# Sequence variation in a minibinder directed against an Edwardsiella DUF551 protein

The surface covered by the binder on its target, a DUF551 domain-containing protein from Edwardsiella, consisted mainly of loops. It presented a pair of leucines and a phenylalanine, together with polar residues on neighbouring strands.

Target sequence: MNMREEFEKWFKEKFEVPDFVFSGFDESAGEYSYTDETEELYIKITMMLEAWKDAQPKWIKCSEQMPPVNTWVLVATDTGRCYTAYFNELLNSWDDGSFYSDIKGVVGWCNMTPPFGIQPPNPPEE

Starting 88-residue minibinder: SLSFLSKEERKEVLKEMDKIIQKNLEEYREVLERVKNYDKKDLSKRISMRSIKDKLEDIMEFIEDNGMDKKLFDEVYELRKQYFKLLQ

Backbone model:
Amino acid sequence: MNMREEFEKWFKEKFEVPDFVFSGFDESAGEYSYTDETEELYIKITMMLEAWKDAQPKWIKCSEQMPPVNTWVLVATDTGRCYTAYFNELLNSWDDGSFYSDIKGVVGWCNMTPPFGIQPPNPPEE
Amino acid sequence: SLSFLSKEERKEVLKEMDKIIQKNLEEYREVLERVKNYDKKDLSKRISMRSIKDKLEDIMEFIEDNGMDKKLFDEVYELRKQYFKLLQ
Repeated sequence: MNMREEFEKWFKEKFEVPDFVFSGFDESAGEYSYTDETEELYIKITMMLEAWKDAQPKWIKCSEQMPPVNTWVLVATDTGRCYTAYFNELLNSWDDGSFYSDIKGVVGWCNMTPPFGIQPPNPPEE
Repeated sequence: SLSFLSKEERKEVLKEMDKIIQKNLEEYREVLERVKNYDKKDLSKRISMRSIKDKLEDIMEFIEDNGMDKKLFDEVYELRKQYFKLLQ
């Protein structure tokens, strides 16, 4: 199920709308089709779709792009496990702070948004 | 803690942890040689080295908590001390 299909499922459940509301998506324009009478509704729904897509985690394949070094990210392994880790350039490996974990098979990562707009505390000074 | 393991299970777990620690020490010693003249303004390397120092501290605690060989503790301690000096 692609991101738009997931959005439409959530929207139908949230607002109890019939299926025909989503029958007119214009794939080339990237927006829902509308008439003069439905313009305001579908412009709002298209804006909601874009906000929905922006809110989803953007997984990036390690083969396409590595994260910035020393940046804690959410990683996914080829066995479907997720960890928080950063890439330690000196160890040339994914580092979760533990000396006994061995994170192998990382295939993708995504940025993490701090919860509820809370800024992380400054690290202790040496 | 290993307190819920049988005596034989605890012995096997500590044997495996010793292997992990020895492998880590070998790797951290190799890294130390590569960074002995690093640029102290290189924040990326300093953060990576800080993580290694913190892992060495955790290894020291693990060795003490489990009554492992004091000679191993001293080796880890000396390596941690070298990383600490580079981070000054």

The binder's first two helices lay against target Leu90 and Leu91 and flanked target Phe99. All structures and binding changes described here were predicted by computation, and none was observed experimentally. Each step mutated the parent sequence, meaning the best binder so far, and was compared with it. Only improvements were carried forward.

## Step 1

Once Met17→Phe/Asp18→Ala/Ser48→Gln was introduced, the predicted interaction weakened greatly. In the parent, Met17 touched target Phe99, Ser48 hydrogen-bonded to target Asn88, and Asp18 had no consistent partner. The variant could not be placed reliably, leaving the cause unresolved.

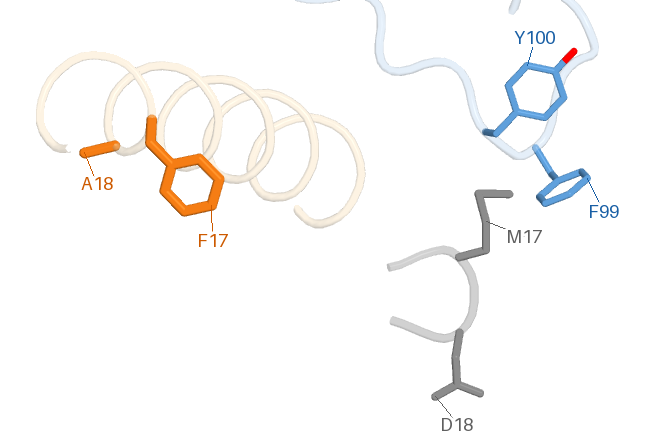
Met17→Phe/Asp18→Ala overlaid on the parent pose near target Phe99 and Tyr100, with old side chains gray, new ones orange and target residues blue. Here and below, any dashes link polar atoms that lie close in one sampled model; the text goes by what most predictions agree on, which may be fewer bonds.

## Step 2

The Met17→Phe/Glu30→Lys/Ser48→Ala variant was expected to bind far more weakly than the parent sequence. The binder adopted another pose, in which none of the mutated residues steadily engaged the target. Alanine lacks the hydroxyl that had bonded to target Asn88, which may have contributed.

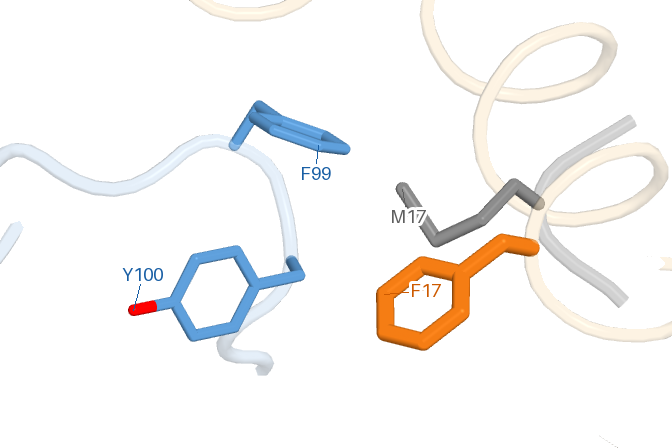
Met17→Phe with target Phe99 and Tyr100.

## Step 3

The computed outcome for Glu27→Gln/Ile47→Thr/Lys55→Gln was a large loss. Binder Glu27 and Ile47 had rested on target Leu91 and Asn70, respectively, while Lys55 in helix 2 formed a salt bridge with target Asp95. Neutral glutamine cannot preserve that charge pairing, one possible reason why no dependable pose emerged.

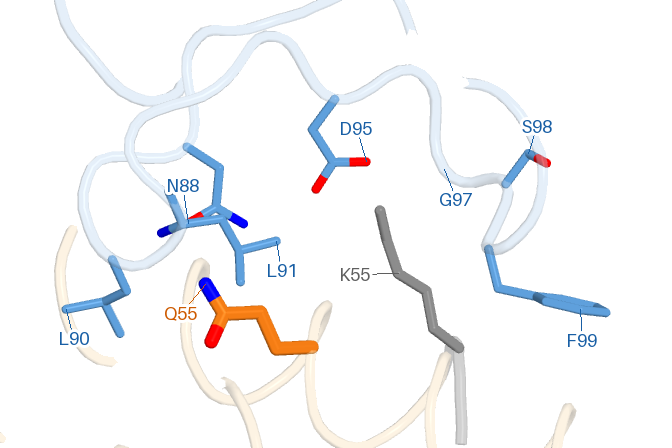
Lys55→Gln overlaid on the parent pose near target Asp95, Ser98 and Phe99.

## Step 4

With Val31→Tyr/Lys45→Leu/Ile52→Asp in place, the modelled interaction weakened. Binder Val31 and Lys45 had contacted target Leu90, and Ile52 target Leu91. The binder shifted, and their replacements made no lasting contacts. A bulky ring and a carboxylate may have fitted poorly around these leucines.

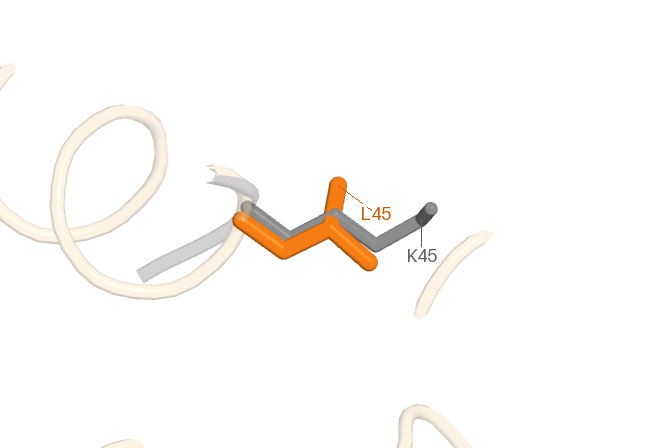
Lys45→Leu, with the parent binder overlaid on the new pose.

## Step 5

Much weaker binding was expected of Arg50→Gln/Ile52→Leu/Lys55→Val, and its placement was uncertain. Binder Arg50 had no regular partner, and Leu52 preserved the nonpolar character of a position facing target Leu91. Val55, however, could reproduce neither the salt bridge to target Asp95 nor the hydrogen bond to the backbone of target Ser98.

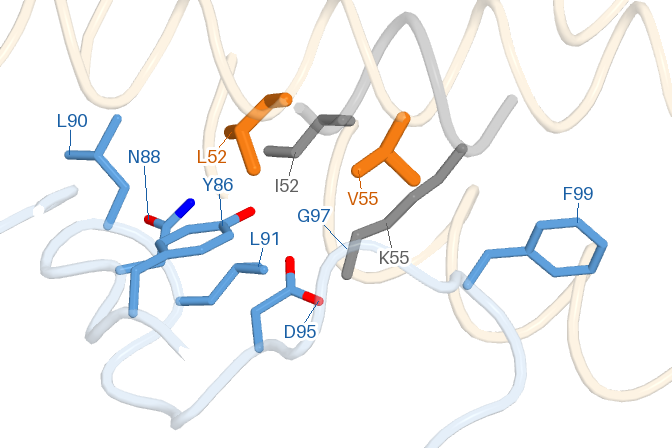
Lys55→Val/Ile52→Leu with target Leu91, Asp95 and Phe99.

## Step 6

For Val35→Asn/Phe62→Ala, the predicted result was a heavy loss. Binder Val35 had lain against target Leu90, and Phe62 against target Phe99. No convincing complex formed, perhaps because an added amide and a deleted ring disturbed both hydrophobic patches at once.

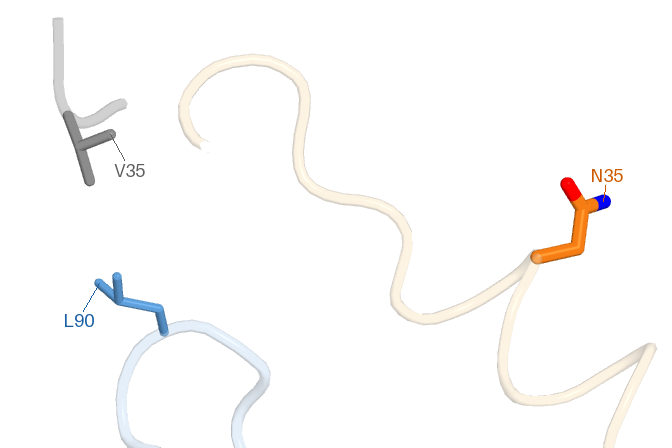
Val35→Asn overlaid on the parent pose near target Leu90.

## Step 7

After Glu27→Met/Ser48→His/Asp58→Glu was introduced, the computed interaction weakened sharply. The original residues had met target Leu91, Asn88 and Phe99, respectively. A rigid histidine ring may have been awkward in place of serine, although no reliable pose was available to support this.

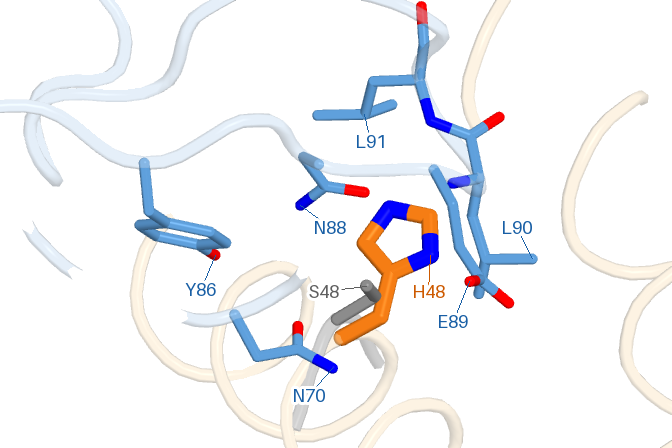
Ser48→His overlaid on the parent pose near target Asn70, Asn88 and Leu90.

## Step 8

The Ile47→Gln/Ser51→Ala/Ile59→Met variant was predicted to bind much less tightly than its parent. Along helix 2, Ile47 had touched target Asn70, Ser51 had hydrogen-bonded to target Tyr86 and Asp95, and Ile59 had met target Phe99. Without a well-defined complex, this step alone could not separate their effects.

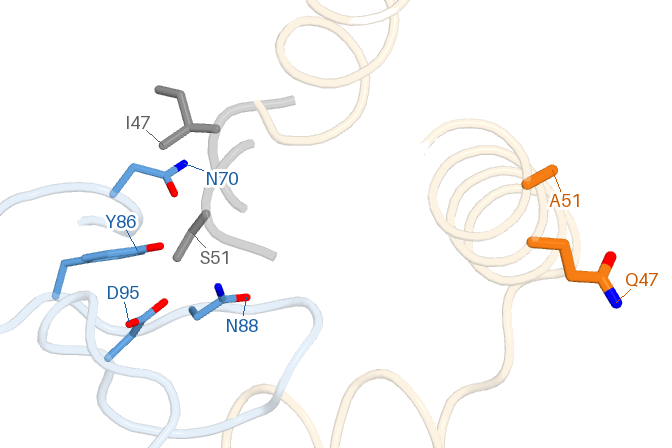
Ile47→Gln/Ser51→Ala overlaid on the parent pose near target Asn70, Tyr86 and Asp95.

## Step 9

The modelled outcome for Glu27→Ile/Ile47→Val/Lys55→Leu was a severe loss, with no trustworthy pose. Side chains facing target Leu91 and Asn70 changed, and the charge opposite target Asp95 disappeared. Leucine might imitate the lysine's hydrocarbon stem against target Phe99, but not its charged tip.

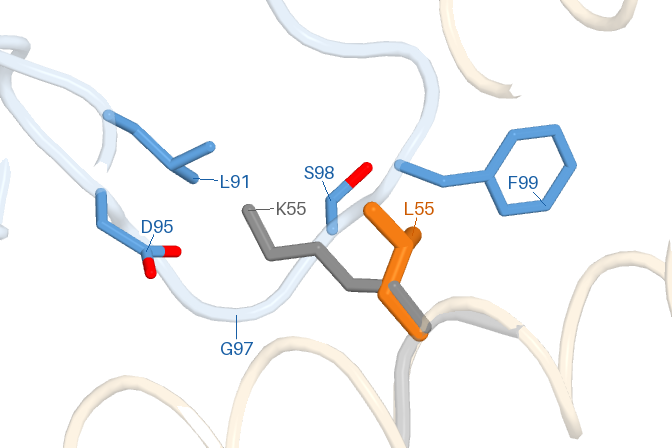
Lys55→Leu overlaid on the parent pose near target Asp95, Ser98 and Phe99.

## Step 10

Once Glu27→Leu/Ser48→Asp/Phe62→Ile was made, predicted binding fell steeply and the pose became uncertain. The replaced residues had contacted target Leu91, Asn88 and Phe99, respectively. A new negative charge near target Glu89 and the loss of aromatic packing were both plausible costs.

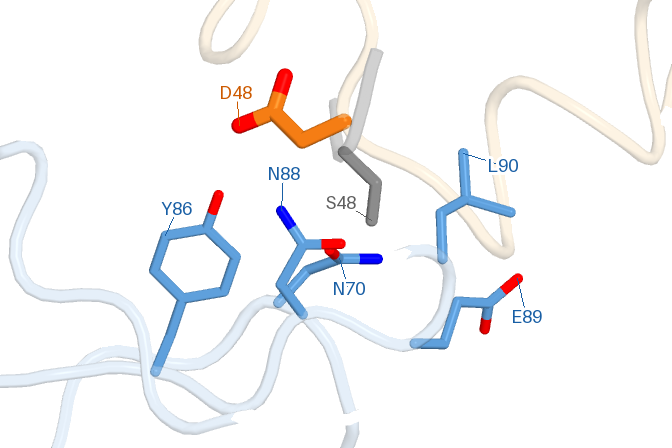
Ser48→Asp overlaid on the parent pose near target Asn88, Glu89 and Leu90.

## Step 11

Relative to the parent sequence, Ser44→Phe/Arg50→Ser/Lys55→Ala was expected to bind far more weakly. The mutations removed the Ser44 hydroxyl that bonded to target Glu89 and the Lys55 amine that paired with target Asp95. As with every earlier replacement of Lys55, no credible pose was found, although other mutations always accompanied it.

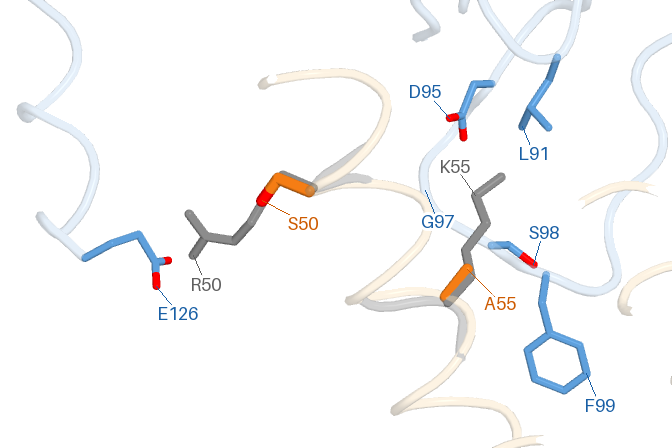
Lys55→Ala/Arg50→Ser overlaid on the parent pose with target Asp95, Phe99 and Glu126.

## Step 12

The predicted outcome for Ser51→Ala/Ile59→Met was a gain, and this variant became the parent sequence. Ala51 gave up serine's hydrogen bonds and only grazed target Tyr86, Asn88 and Asp95, while Met59 maintained contact with target Phe99. The side-chain hydrogen bond of binder Ser48 moved from target Asn88 to Asn70.

Flexible methionine may have fitted the ring better, or serine's bonds may not have repaid the cost of shedding water. Step 8 differed only by Ile47→Gln, implicating that mutation in the earlier loss.

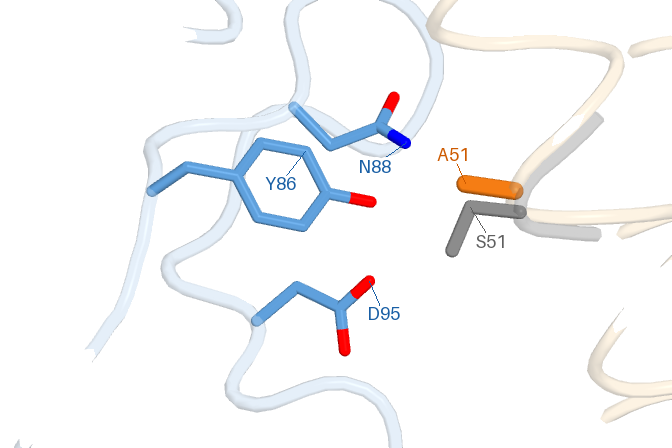
Ser51→Ala with target Tyr86, Asn88 and Asp95.

## Step 13

When Met17→Phe/Leu43→Glu/Ser48→Gln was introduced into the new parent, the modelled interaction weakened greatly. Binder Met17 had touched target Phe99 and Tyr100, Ser48 had bonded to target Asn70, and Leu43 had no stable contact. The variant's position was too uncertain to reveal a cause.

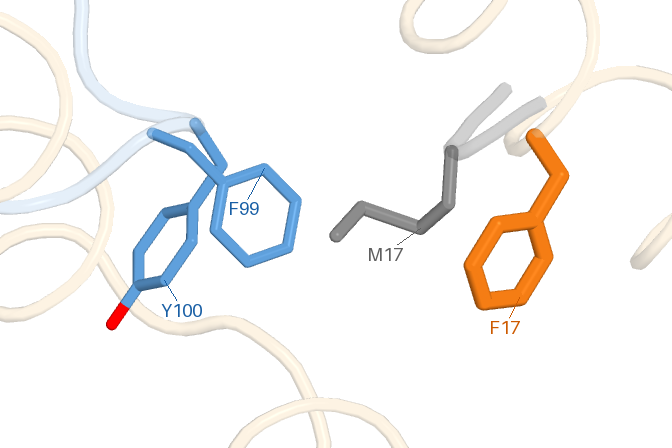
Met17→Phe overlaid on the parent pose near target Phe99 and Tyr100.

## Step 14

The Leu43→Glu/Ser48→Gln variant was expected to bind much more weakly, again without a settled pose. The preceding loss therefore did not require binder Phe17. The added charge, the longer side chain facing target Asn70, or their combination could have been responsible.

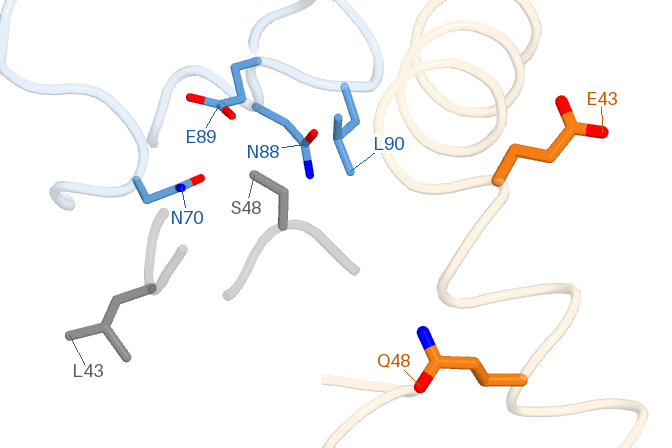
Ser48→Gln/Leu43→Glu overlaid on the parent pose near target Asn70, Asn88 and Glu89.

## Step 15

For Glu27→Leu/Ser48→Gln/Arg50→Met, the computed result was a gain, and all three mutations were carried forward. Leu27 replaced an acid with a nonpolar partner for target Leu91. Gln48 kept the hydrogen bond to target Asn70 and added bonds to the backbone of target Glu89 and Leu90, while Met50, like the arginine, made no persistent contact. Target Glu89 lost its bond to binder Ser44, but also its proximity to the similarly charged binder Asp42.

No single mutation could be credited. Both Leu27 and Gln48 had appeared in large predicted losses, so any benefit apparently depended on the surrounding sequence.

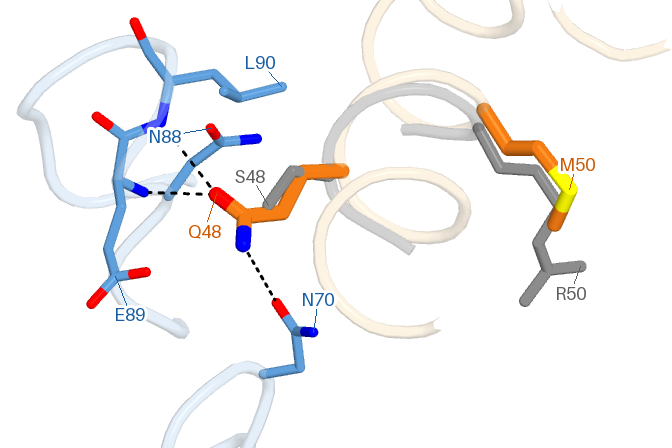
Ser48→Gln/Arg50→Met with target Asn70, Asn88, Glu89 and Leu90.

## Step 16

With Val35→Thr/Phe62→Leu added, the predicted interaction weakened drastically, and no clear pose remained. These substitutions were milder than those of step 6, suggesting that target Leu90 preferred a wholly nonpolar neighbour, that target Phe99 preferred an aromatic one, or both.

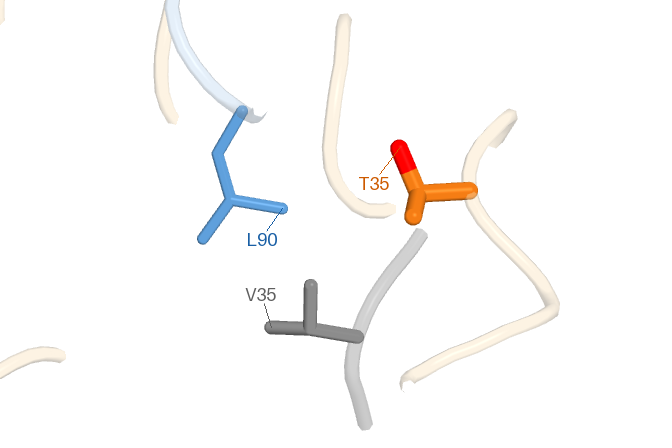
Val35→Thr overlaid on the parent pose near target Leu90.

## Step 17

The Asn24→Val/Leu27→Val/Asp58→Ala variant was expected to bind far less tightly and could not be positioned with confidence. Valine could not replace the hydrogen bond from binder Asn24 to the backbone of target Phe99. The other mutations shortened side chains lying against target Leu91 and Phe99, possibly loosening both patches.

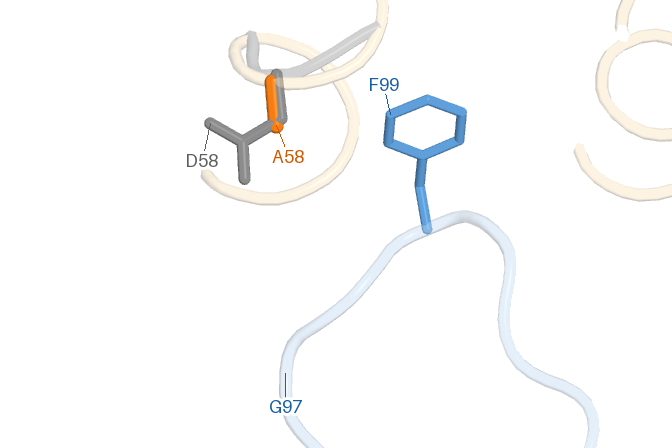
Asp58→Ala overlaid on the parent pose near target Gly97 and Phe99.

## Step 18

The modelled outcome for Met17→Phe/Leu32→Phe/Leu43→Glu was essentially neutral, and the parent was retained. Phe17 contacted target Phe99 and Tyr100 as methionine had, and binder positions 32 and 43 remained without steady partners. This variant contained every mutation from step 13, yet the contacts did not explain why they were now tolerated.

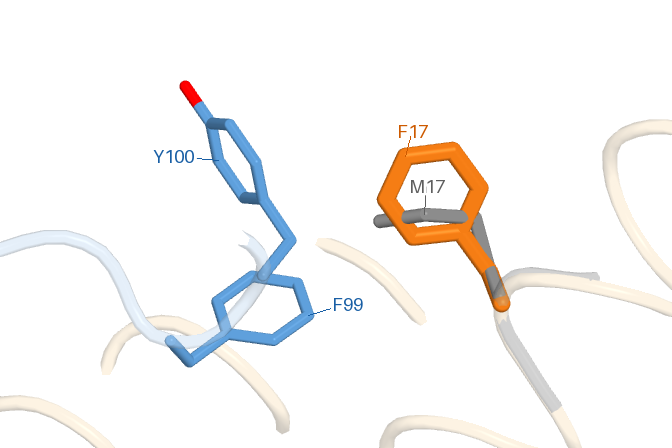
Met17→Phe with target Phe99 and Tyr100.

## Step 19

Once Met17→Phe/Ile47→Gln/Gln48→Asn was introduced, the predicted interaction persisted almost unaltered, and the parent was kept. Phe17 again met target Phe99 and Tyr100, and Gln47 exchanged packing against target Asn70 for a hydrogen bond. The shorter Asn48 still bonded to target Asn70 and the Glu89 backbone, but no longer to the Leu90 backbone. These changes may have offset one another, and the penalty for Gln47 in step 8 evidently depended on context.

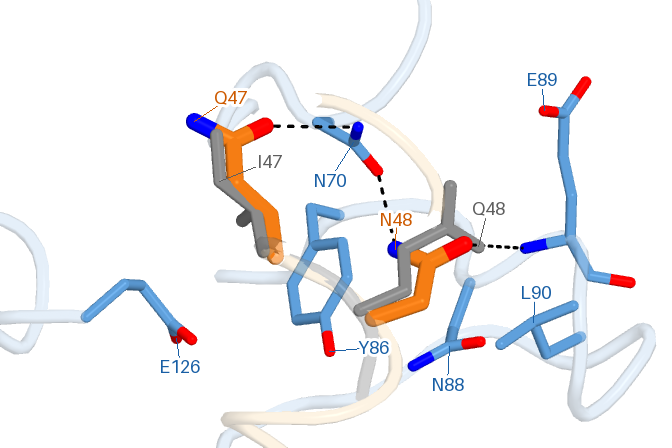
Gln48→Asn/Ile47→Gln with target Asn70, Asn88, Glu89 and Leu90.

## Final design and interface preferences

The best design arose in step 15. It carried Glu27→Leu/Ser48→Gln/Arg50→Met/Ser51→Ala/Ile59→Met and was predicted to bind far better than the starting sequence, through a confidently modelled interface.

Final sequence: SLSFLSKEERKEVLKEMDKIIQKNLELYREVLERVKNYDKKDLSKRIQMMAIKDKLEDMMEFIEDNGMDKKLFDEVYELRKQYFKLLQ

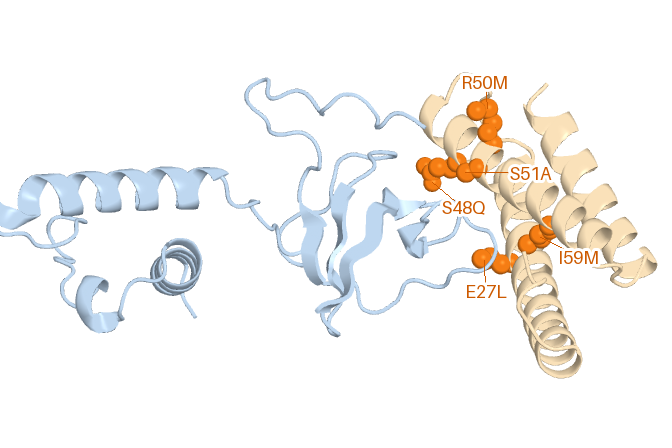
The final complex, with the target pale blue, the binder pale orange and side chains differing from the start as orange spheres.

The predictions favoured largely nonpolar cover for both hydrophobic patches. Binder Leu27, Tyr28 and Ile52 met target Leu91, while binder Val31, Val35 and Lys45 met target Leu90. Target Phe99 was enclosed by binder Ile21, Asp58, Met59, Phe62 and either methionine or phenylalanine at position 17.

The favoured polar contacts ran from binder Lys55 to target Asp95, and from binder Asn24 and Arg34 to the target backbone. In the final background, a neutral amide at binder position 48 suited target Asn70 and the nearby loop backbone, and alanine sufficed at position 51.

The predictions disfavoured variants that removed the binder's charge at 55 or amide at 24, made 35 or 52 polar, removed the ring at 62, or placed alanine, histidine or aspartate at 48. Because mutations were always made in groups, these preferences remained inferences, best applied with the neighbouring residues in mind.